# Shaping a minibinder for a RelE/StbE family toxin

The target is an addiction module toxin of the RelE/StbE family.

Target sequence: MKYKVIIRQKAEKQLNKLDDSMKLKIMRYIKQNLNNTDNPKKFGKALRYNLKGFWRYRVENYRIIAKIEKDKLVILIVQIDKRDKIYI

Starting minibinder: EEYVLTEDERRELIELLRRLGISPDDVDLHVIRLKGDDDDDNIVLVNVYDRKTGERFYVLFSR

This is the structural model for those sequences.
């Protein structure tokens, strides 16, 4: 069973603020490792405390925060920002 | 050249919308192509706007 990546509007706006090179690197990571994966947890880390229920992936100094929705076979990307600025 | 979804991609999008409980008849689509430095870096994004809820999101396709 394969998961589809969906990017919510907040994360899309965050991507559009990046320079084109960094935006492409992040999108390439998502395409290669997350979109159509049968194992969305493989490269991720489950978050704790105030971010419990979310997963984190790393691309250079940036973090991708996602919710894995098994019932819909979706990886919902909720936030993309530098490692020091991730708050949900 | 072509800035539209392939037949397979359109079918895949319709299946995803059904899993999300969204009628394909109720959405507006805008296809966005991100080109990298070479051809294997092509990334296709579909901006989906659900007219019934006002919700907007992107769906990623690989080419």
């Amino acid at each position: 069973m394969k998961y589809k990546v969906i990017i919510r509007q907040k994360a899309e706006k965050q991507l559009n603020k990046l320079d084109d090179s960094m935006k492409l690197k992040i999108m390439r990571y998502i395409k290669q490792n997350l979109n159509n994966t049968d194992n969305p947890k493989k490269f991720g880390k489950a978050l704790r405390y105030n971010l419990k229920g979310f997963w984190r992936y790393r691309v250079e100094n940036y973090r991708i925060i996602a919710k894995i929705e098994k019932d819909k076979l979706v990886i919902l990307i909720v936030q993309i920002d530098k490692r020091d600025k991730i708050y949900i | 050249e072509e800035y539209v979804l392939t037949e397979d991609e359109r079918r895949e999008l319709i299946e995803l919308l059904r899993r999300l409980g969204i009628s394909p008849d109720d959405v507006d689509l805008h296809v966005i192509r991100l080109k990298g430095d070479d051809d294997d870096d092509n990334i296709v994004l579909v901006n989906v706007y659900d007219r019934k809820t006002g919700e907007r999101f992107y769906v990623l396709f690989s080419r």

All structures and binding effects here are computational predictions, with no experimental measurements behind them.

## 1. Leu16Met + Leu20Gln

What Leu16Met + Leu20Gln does is reduce predicted binding relative to the starting design, our first template. Both leucines sit in the binder's first helix and rest against target Ile6. Met16 keeps that contact but lets go of target Lys4, while Gln20 leaves Ile6 for target Lys72. Thinner hydrophobic cover over Ile6 may be the cost.

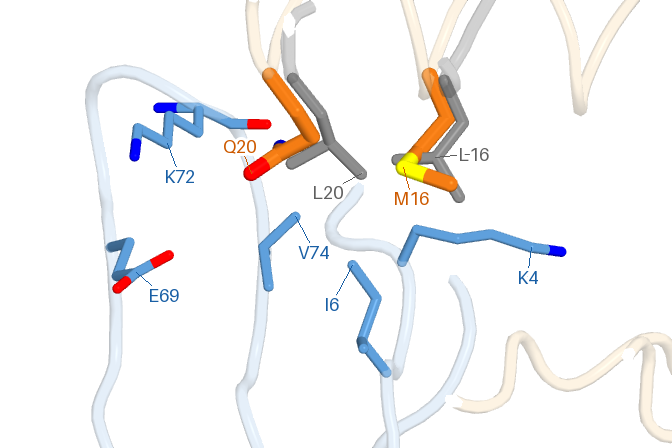
Leu16Met + Leu20Gln near target Lys4, Ile6 and Lys72, with old side chains in gray, new ones in orange and target residues in blue. These views use one predicted model apiece and draw its polar contacts as dashes; only those that persist from model to model count as bonds in the text.

## 2. Arg19His + Phe57Leu

When Arg19His + Phe57Leu is introduced into the template, modelled binding is weakened. In the helix, His19 preserves the hydrogen bond to the backbone of target Lys72. On the third strand, however, the smaller Leu57 loses phenylalanine's packing against target Ile6. The binder shifts, and its Tyr58 drops a backbone hydrogen bond to target Ile7, suggesting that the ring helps seat this strand.

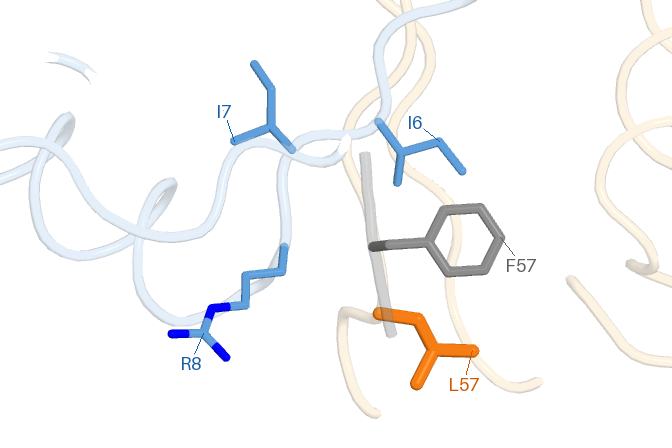
Phe57Leu beside target Ile6, Ile7 and Arg8.

## 3. Leu16Val + Leu60Tyr

Carrying Leu16Val + Leu60Tyr, the binder is predicted to bind far less well than the template. Val16 still touches target Lys4 and Ile6. On the third strand, Leu60 lies against target Ile30, Lys31 and Asn35; tyrosine also reaches Val5 and Met27 and hydrogen-bonds to the Met27 backbone. These contacts do not explain so large a loss.

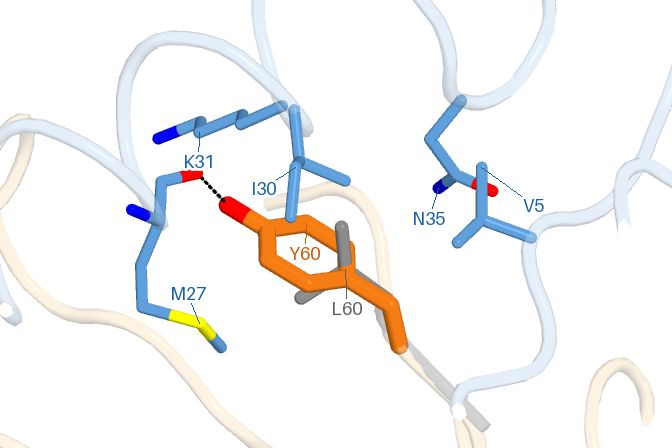
Leu60Tyr among target Val5, Met27, Ile30, Lys31 and Asn35.

## 4. Leu16Asp + Leu60Gln

The predicted consequence of Leu16Asp + Leu60Gln for complex formation is a large loss. The binder can no longer be placed reliably, so there are no new contacts to read. The leucines covered target Ile6 and Ile30, respectively, and burying a charge and an amide against such greasy side chains is probably costly.

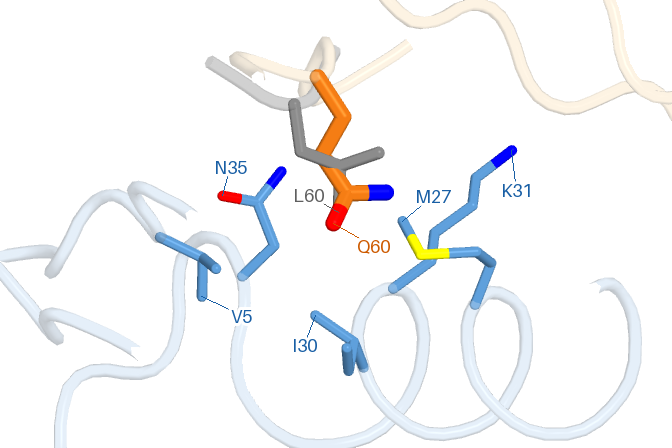
Leu60Gln with target Val5, Met27, Ile30, Lys31 and Asn35.

## 5. Leu16Pro + Arg56Lys

For Leu16Pro + Arg56Lys, the computed binding verdict is unfavorable. Pro16 touches target Lys4 but no longer Ile6, and proline, lacking a backbone NH, may also distort the helix. On the third strand, Lys56 only grazes the target, much as arginine did, which makes the proline the likelier cause.

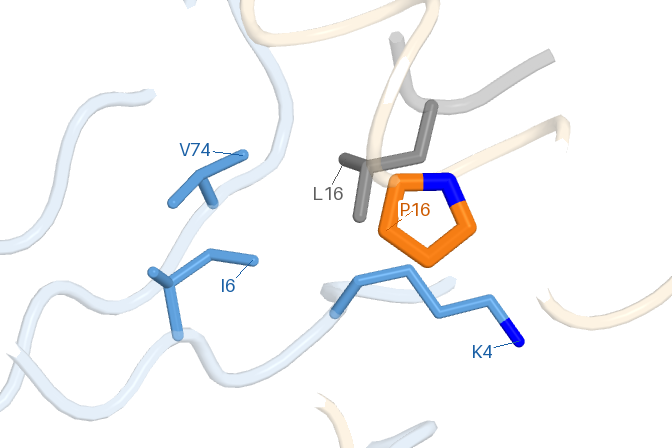
Leu16Pro near target Lys4, Ile6 and Val74.

## 6. Leu20Phe + Phe61Tyr

With Leu20Phe + Phe61Tyr, binding is expected to decrease relative to the template. Phe20 keeps target Ile6 and adds Lys72 and Val74, while Tyr61, on the third strand, settles against target Lys4. Elsewhere, binder Asn42 and Leu60 both lose their hold on target Lys31. The bulkier side chains may win local contacts at the expense of the overall fit.

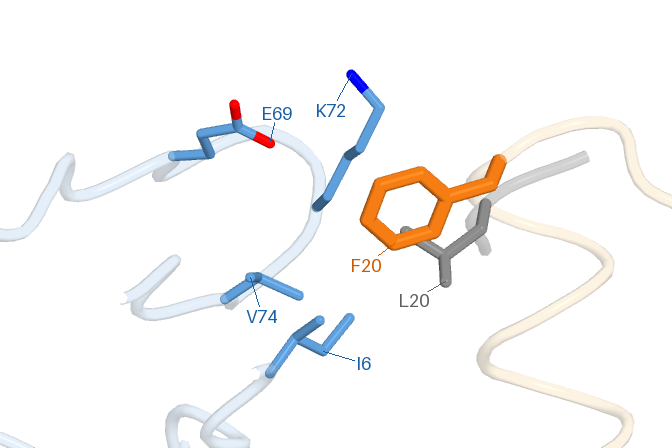
Leu20Phe beside target Ile6, Glu69, Lys72 and Val74.

## 7. Leu60Trp + Phe61Gln

What Leu60Trp + Phe61Gln does is sharply reduce predicted binding. Trp60 spreads onto target Val5, Ile7 and Met27 and pairs with the Val5 backbone, but leucine's backbone hydrogen bonds to target Lys4 and Asn35 disappear. Gln61 gives up the faint contacts phenylalanine had. Tryptophan may be too bulky here, though either change could contribute.

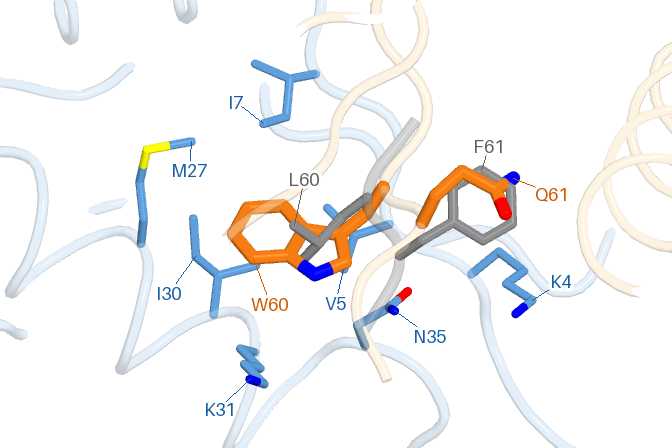
Leu60Trp + Phe61Gln with target Lys4, Val5, Ile7, Met27 and Asn35.

## 8. Asn47His + Ser62Asn

When Asn47His + Ser62Asn is introduced, predicted binding is improved. On the third strand, Ser62 simply rested against target Lys31. Asn62 keeps that contact and adds hydrogen bonds to the Lys31 backbone and to target Asn35, while binder Leu60 gains backbone pairing with target Val5. His47, on the second strand, only brushes target Glu12, so the longer reach of the Asn62 amide is the more plausible explanation, although it is not tested alone. Both changes enter the template.

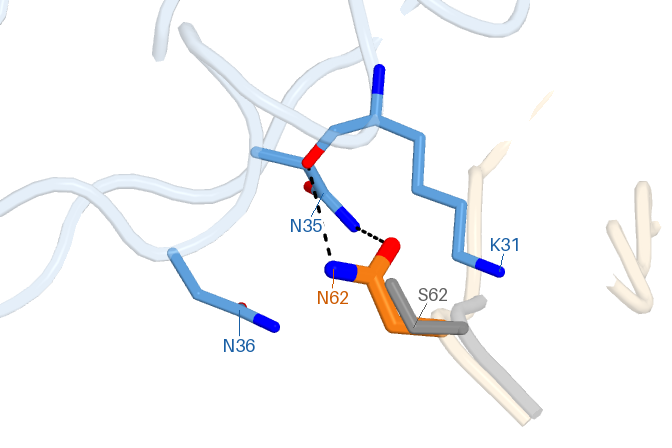
Ser62Asn beside target Lys31, Asn35 and Asn36.

## 9. Leu60His + Asn62Gln

Carrying Leu60His + Asn62Gln, the binder is severely impaired in modelled binding compared with the new template. No dependable bound arrangement emerges. Polar histidine may suit the surface around target Ile30 poorly, and glutamine's extra carbon could push the amide past its partners, target Lys31 and Asn35.

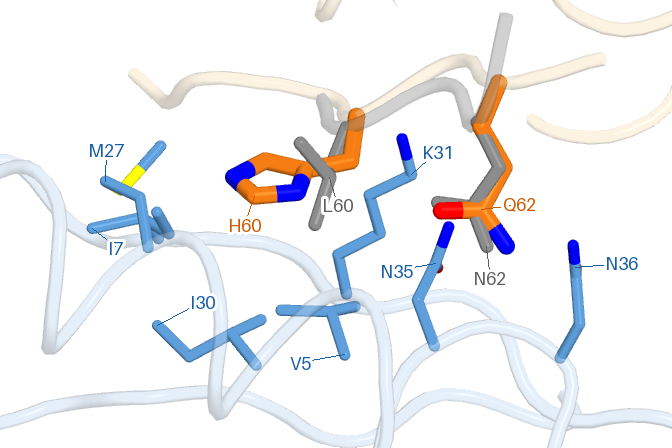
Leu60His + Asn62Gln with target Met27, Ile30, Lys31 and Asn35.

## 10. Asp38Tyr + Ile43Gln

Asp38Tyr + Ile43Gln makes essentially no difference to predicted complex formation. Binder position 38, in a loop, has no lasting target contact before or after. On the second strand, Gln43 keeps isoleucine's contact with target Met27, hydrogen-bonds to its backbone and touches target Lys31. Lost packing elsewhere, including binder Leu45 against Met27, may cancel these gains. Neither change is kept.

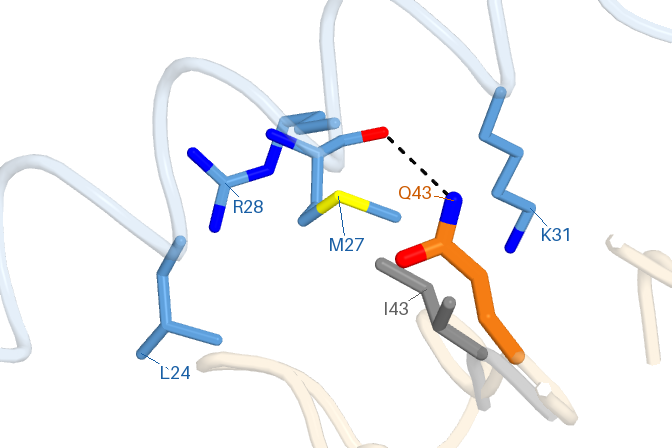
Ile43Gln near target Leu24, Met27, Arg28 and Lys31.

## 11. Glu12Arg + Arg63Gln

For Glu12Arg + Arg63Gln, the predicted binding verdict is strongly unfavorable. The binder's Glu12, in the helix, forms a salt bridge with target Lys4, and arginine replaces that attraction with two positive charges side by side. Binder residue 63 hardly meets target Lys31 in either form, so the charge reversal is the likely cause.

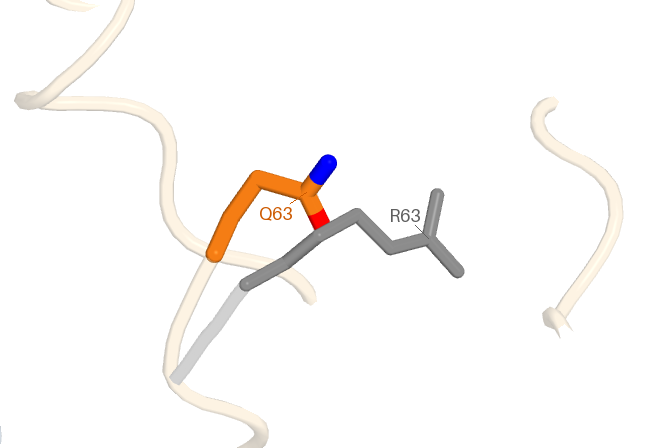
Arg63Gln, with no target residue close enough to be drawn.

## 12. Asp39Trp + Val59Met

With Asp39Trp + Val59Met, binding is expected to fall below the template's. Binder loop position 39 makes no steady contact either way. On the third strand, Val59 leans on target Lys4, whereas Met59 only skims Val5. Neighboring binder Leu60 loses its backbone hydrogen bonds to both residues. Valine's branched shape favors strands and may help keep this one aligned.

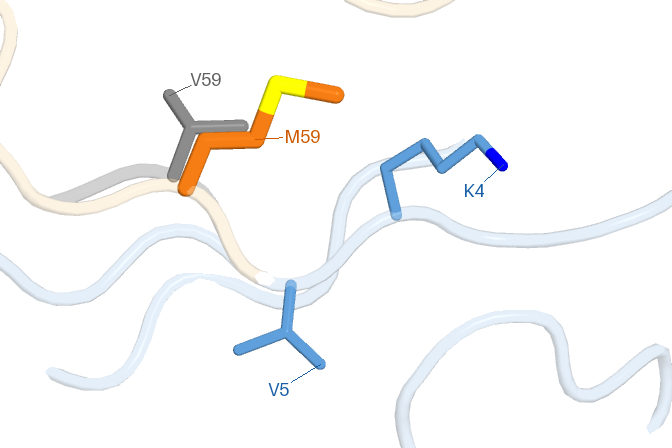
Val59Met beside target Lys4 and Val5.

## 13. Tyr58Thr + Leu60Phe

What Tyr58Thr + Leu60Phe does is boost predicted binding. Thr58, a good strand former, gives up tyrosine's packing against target Ile7 but keeps the backbone pairing and adds a hydrogen bond to target Glu12. Phe60 preserves leucine's backbone hydrogen bonds while extending its nonpolar contact to target Val5 and Met27. Binder Asp37 also gains a salt bridge with target Arg28. Either change could drive the gain, and both join the template.

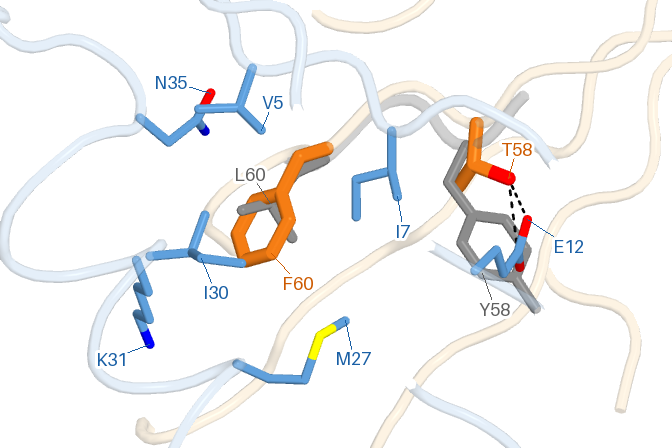
Tyr58Thr + Leu60Phe with target Val5, Ile7, Glu12, Met27 and Ile30.

## 14. Leu16Val + Tyr49Phe

When Leu16Val + Tyr49Phe is introduced into this template, computed binding is greatly weakened. The shorter Val16 touches target Lys4 instead of Ile6, and binder Arg19 moves from the backbone of target Lys72 to those of Lys2 and Leu73. Position 49, on the binder's second strand, has no stable contact either way. Valine's short reach and weaker preference for helices are plausible causes.

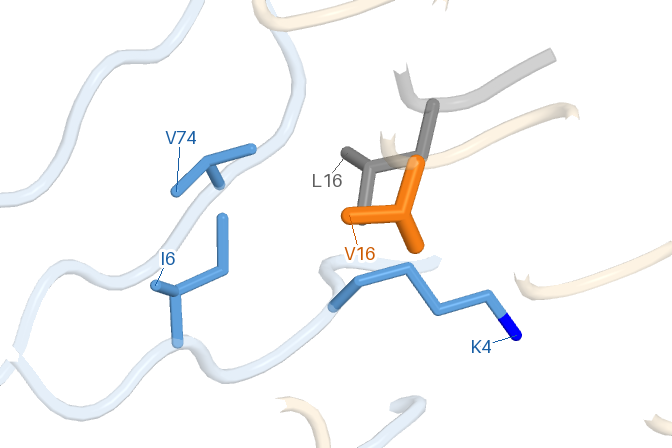
Leu16Val near target Lys4, Ile6 and Val74.

## 15. Leu16Val + Val31Thr

Carrying Leu16Val + Val31Thr, the binder falls far below the template in predicted binding. Binder position 31, on the first strand, does not engage the target before or after. Val16 again loses target Ile6, and binder Arg19 makes the same switch. Variants 3, 14 and 15 share Leu16Val, that rearrangement and a large loss, which points strongly to the valine and leaves the effect of Tyr60 unresolved.

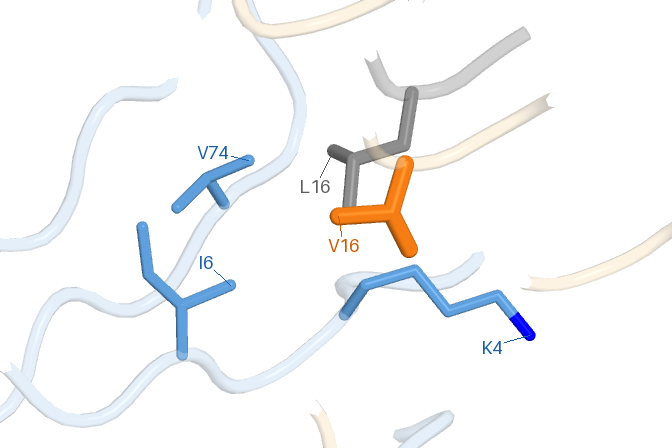
Leu16Val in this variant, alongside target Lys4, Ile6 and Val74.

## 16. Lys35Val + Phe60Leu

Lys35Val + Phe60Leu has little consequence for predicted complex formation, and the template stays. Binder position 35, on the first strand, has no persistent contact in either form. Leu60 retains backbone hydrogen bonds to target Lys4 and Asn35 and packing against Met27 and Ile30, but loses phenylalanine's other contacts. Leucine appears sufficient, hinting that Thr58 matters in variant 13, though the accompanying change prevents a clean comparison.

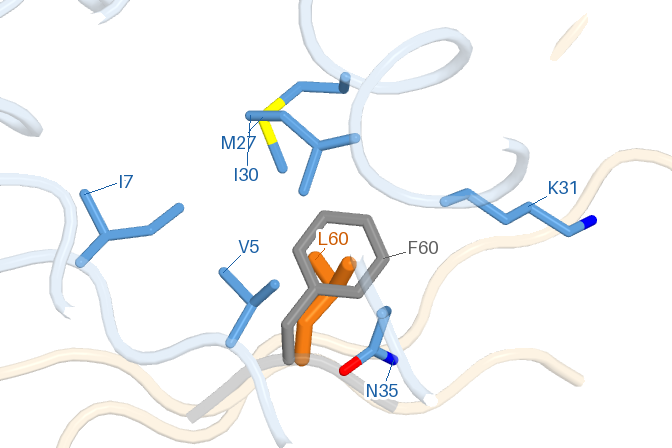
Phe60Leu among target Val5, Met27, Ile30, Lys31 and Asn35.

## The resulting design

The best design is variant 13, which carries Asn47His + Tyr58Thr + Leu60Phe + Ser62Asn. It is predicted to bind far better than the start, and its interface is modelled with confidence.

Final sequence: EEYVLTEDERRELIELLRRLGISPDDVDLHVIRLKGDDDDDNIVLVHVYDRKTGERFTVFFNR

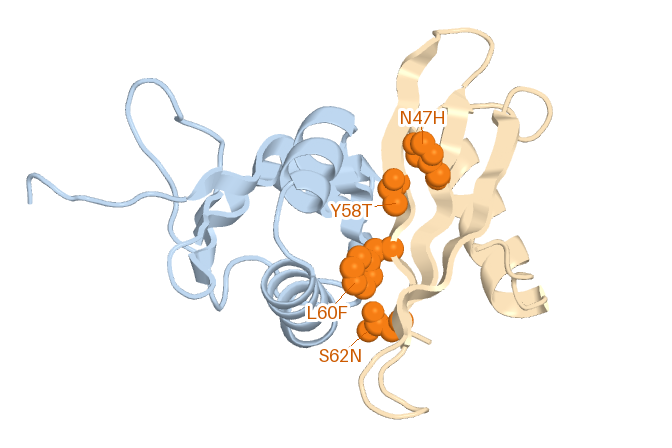
The final complex, with the target in pale blue, the binder in pale orange and side chains that differ from the start as orange spheres.

## What this target wants

The predictions favor a binder strand that pairs with the backbone of target Val5 and Ile7. Along that strand, they favor phenylalanine at 57 against target Ile6, threonine at 58 beside target Glu12, valine at 59, and asparagine at 62 for hydrogen bonds to target Lys31 and Asn35. Binder position 60 suits leucine or phenylalanine, facing target Met27 and Ile30. Variants with glutamine, histidine, tyrosine or tryptophan there all fare much worse, though each carries a second change.

In the binder's helix, the predictions favor leucines at 16 and 20 over target Ile6, and a negative charge at 12 opposite target Lys4. The final model also sets binder Ile43 and Leu45 against target Met27, and the acidic Asp37 and Asp41 beside target Arg28. The changes to avoid, as far as these paired variants show, are a positive charge at binder position 12, polar or oversized side chains at 60 and, most consistently, replacing Leu16.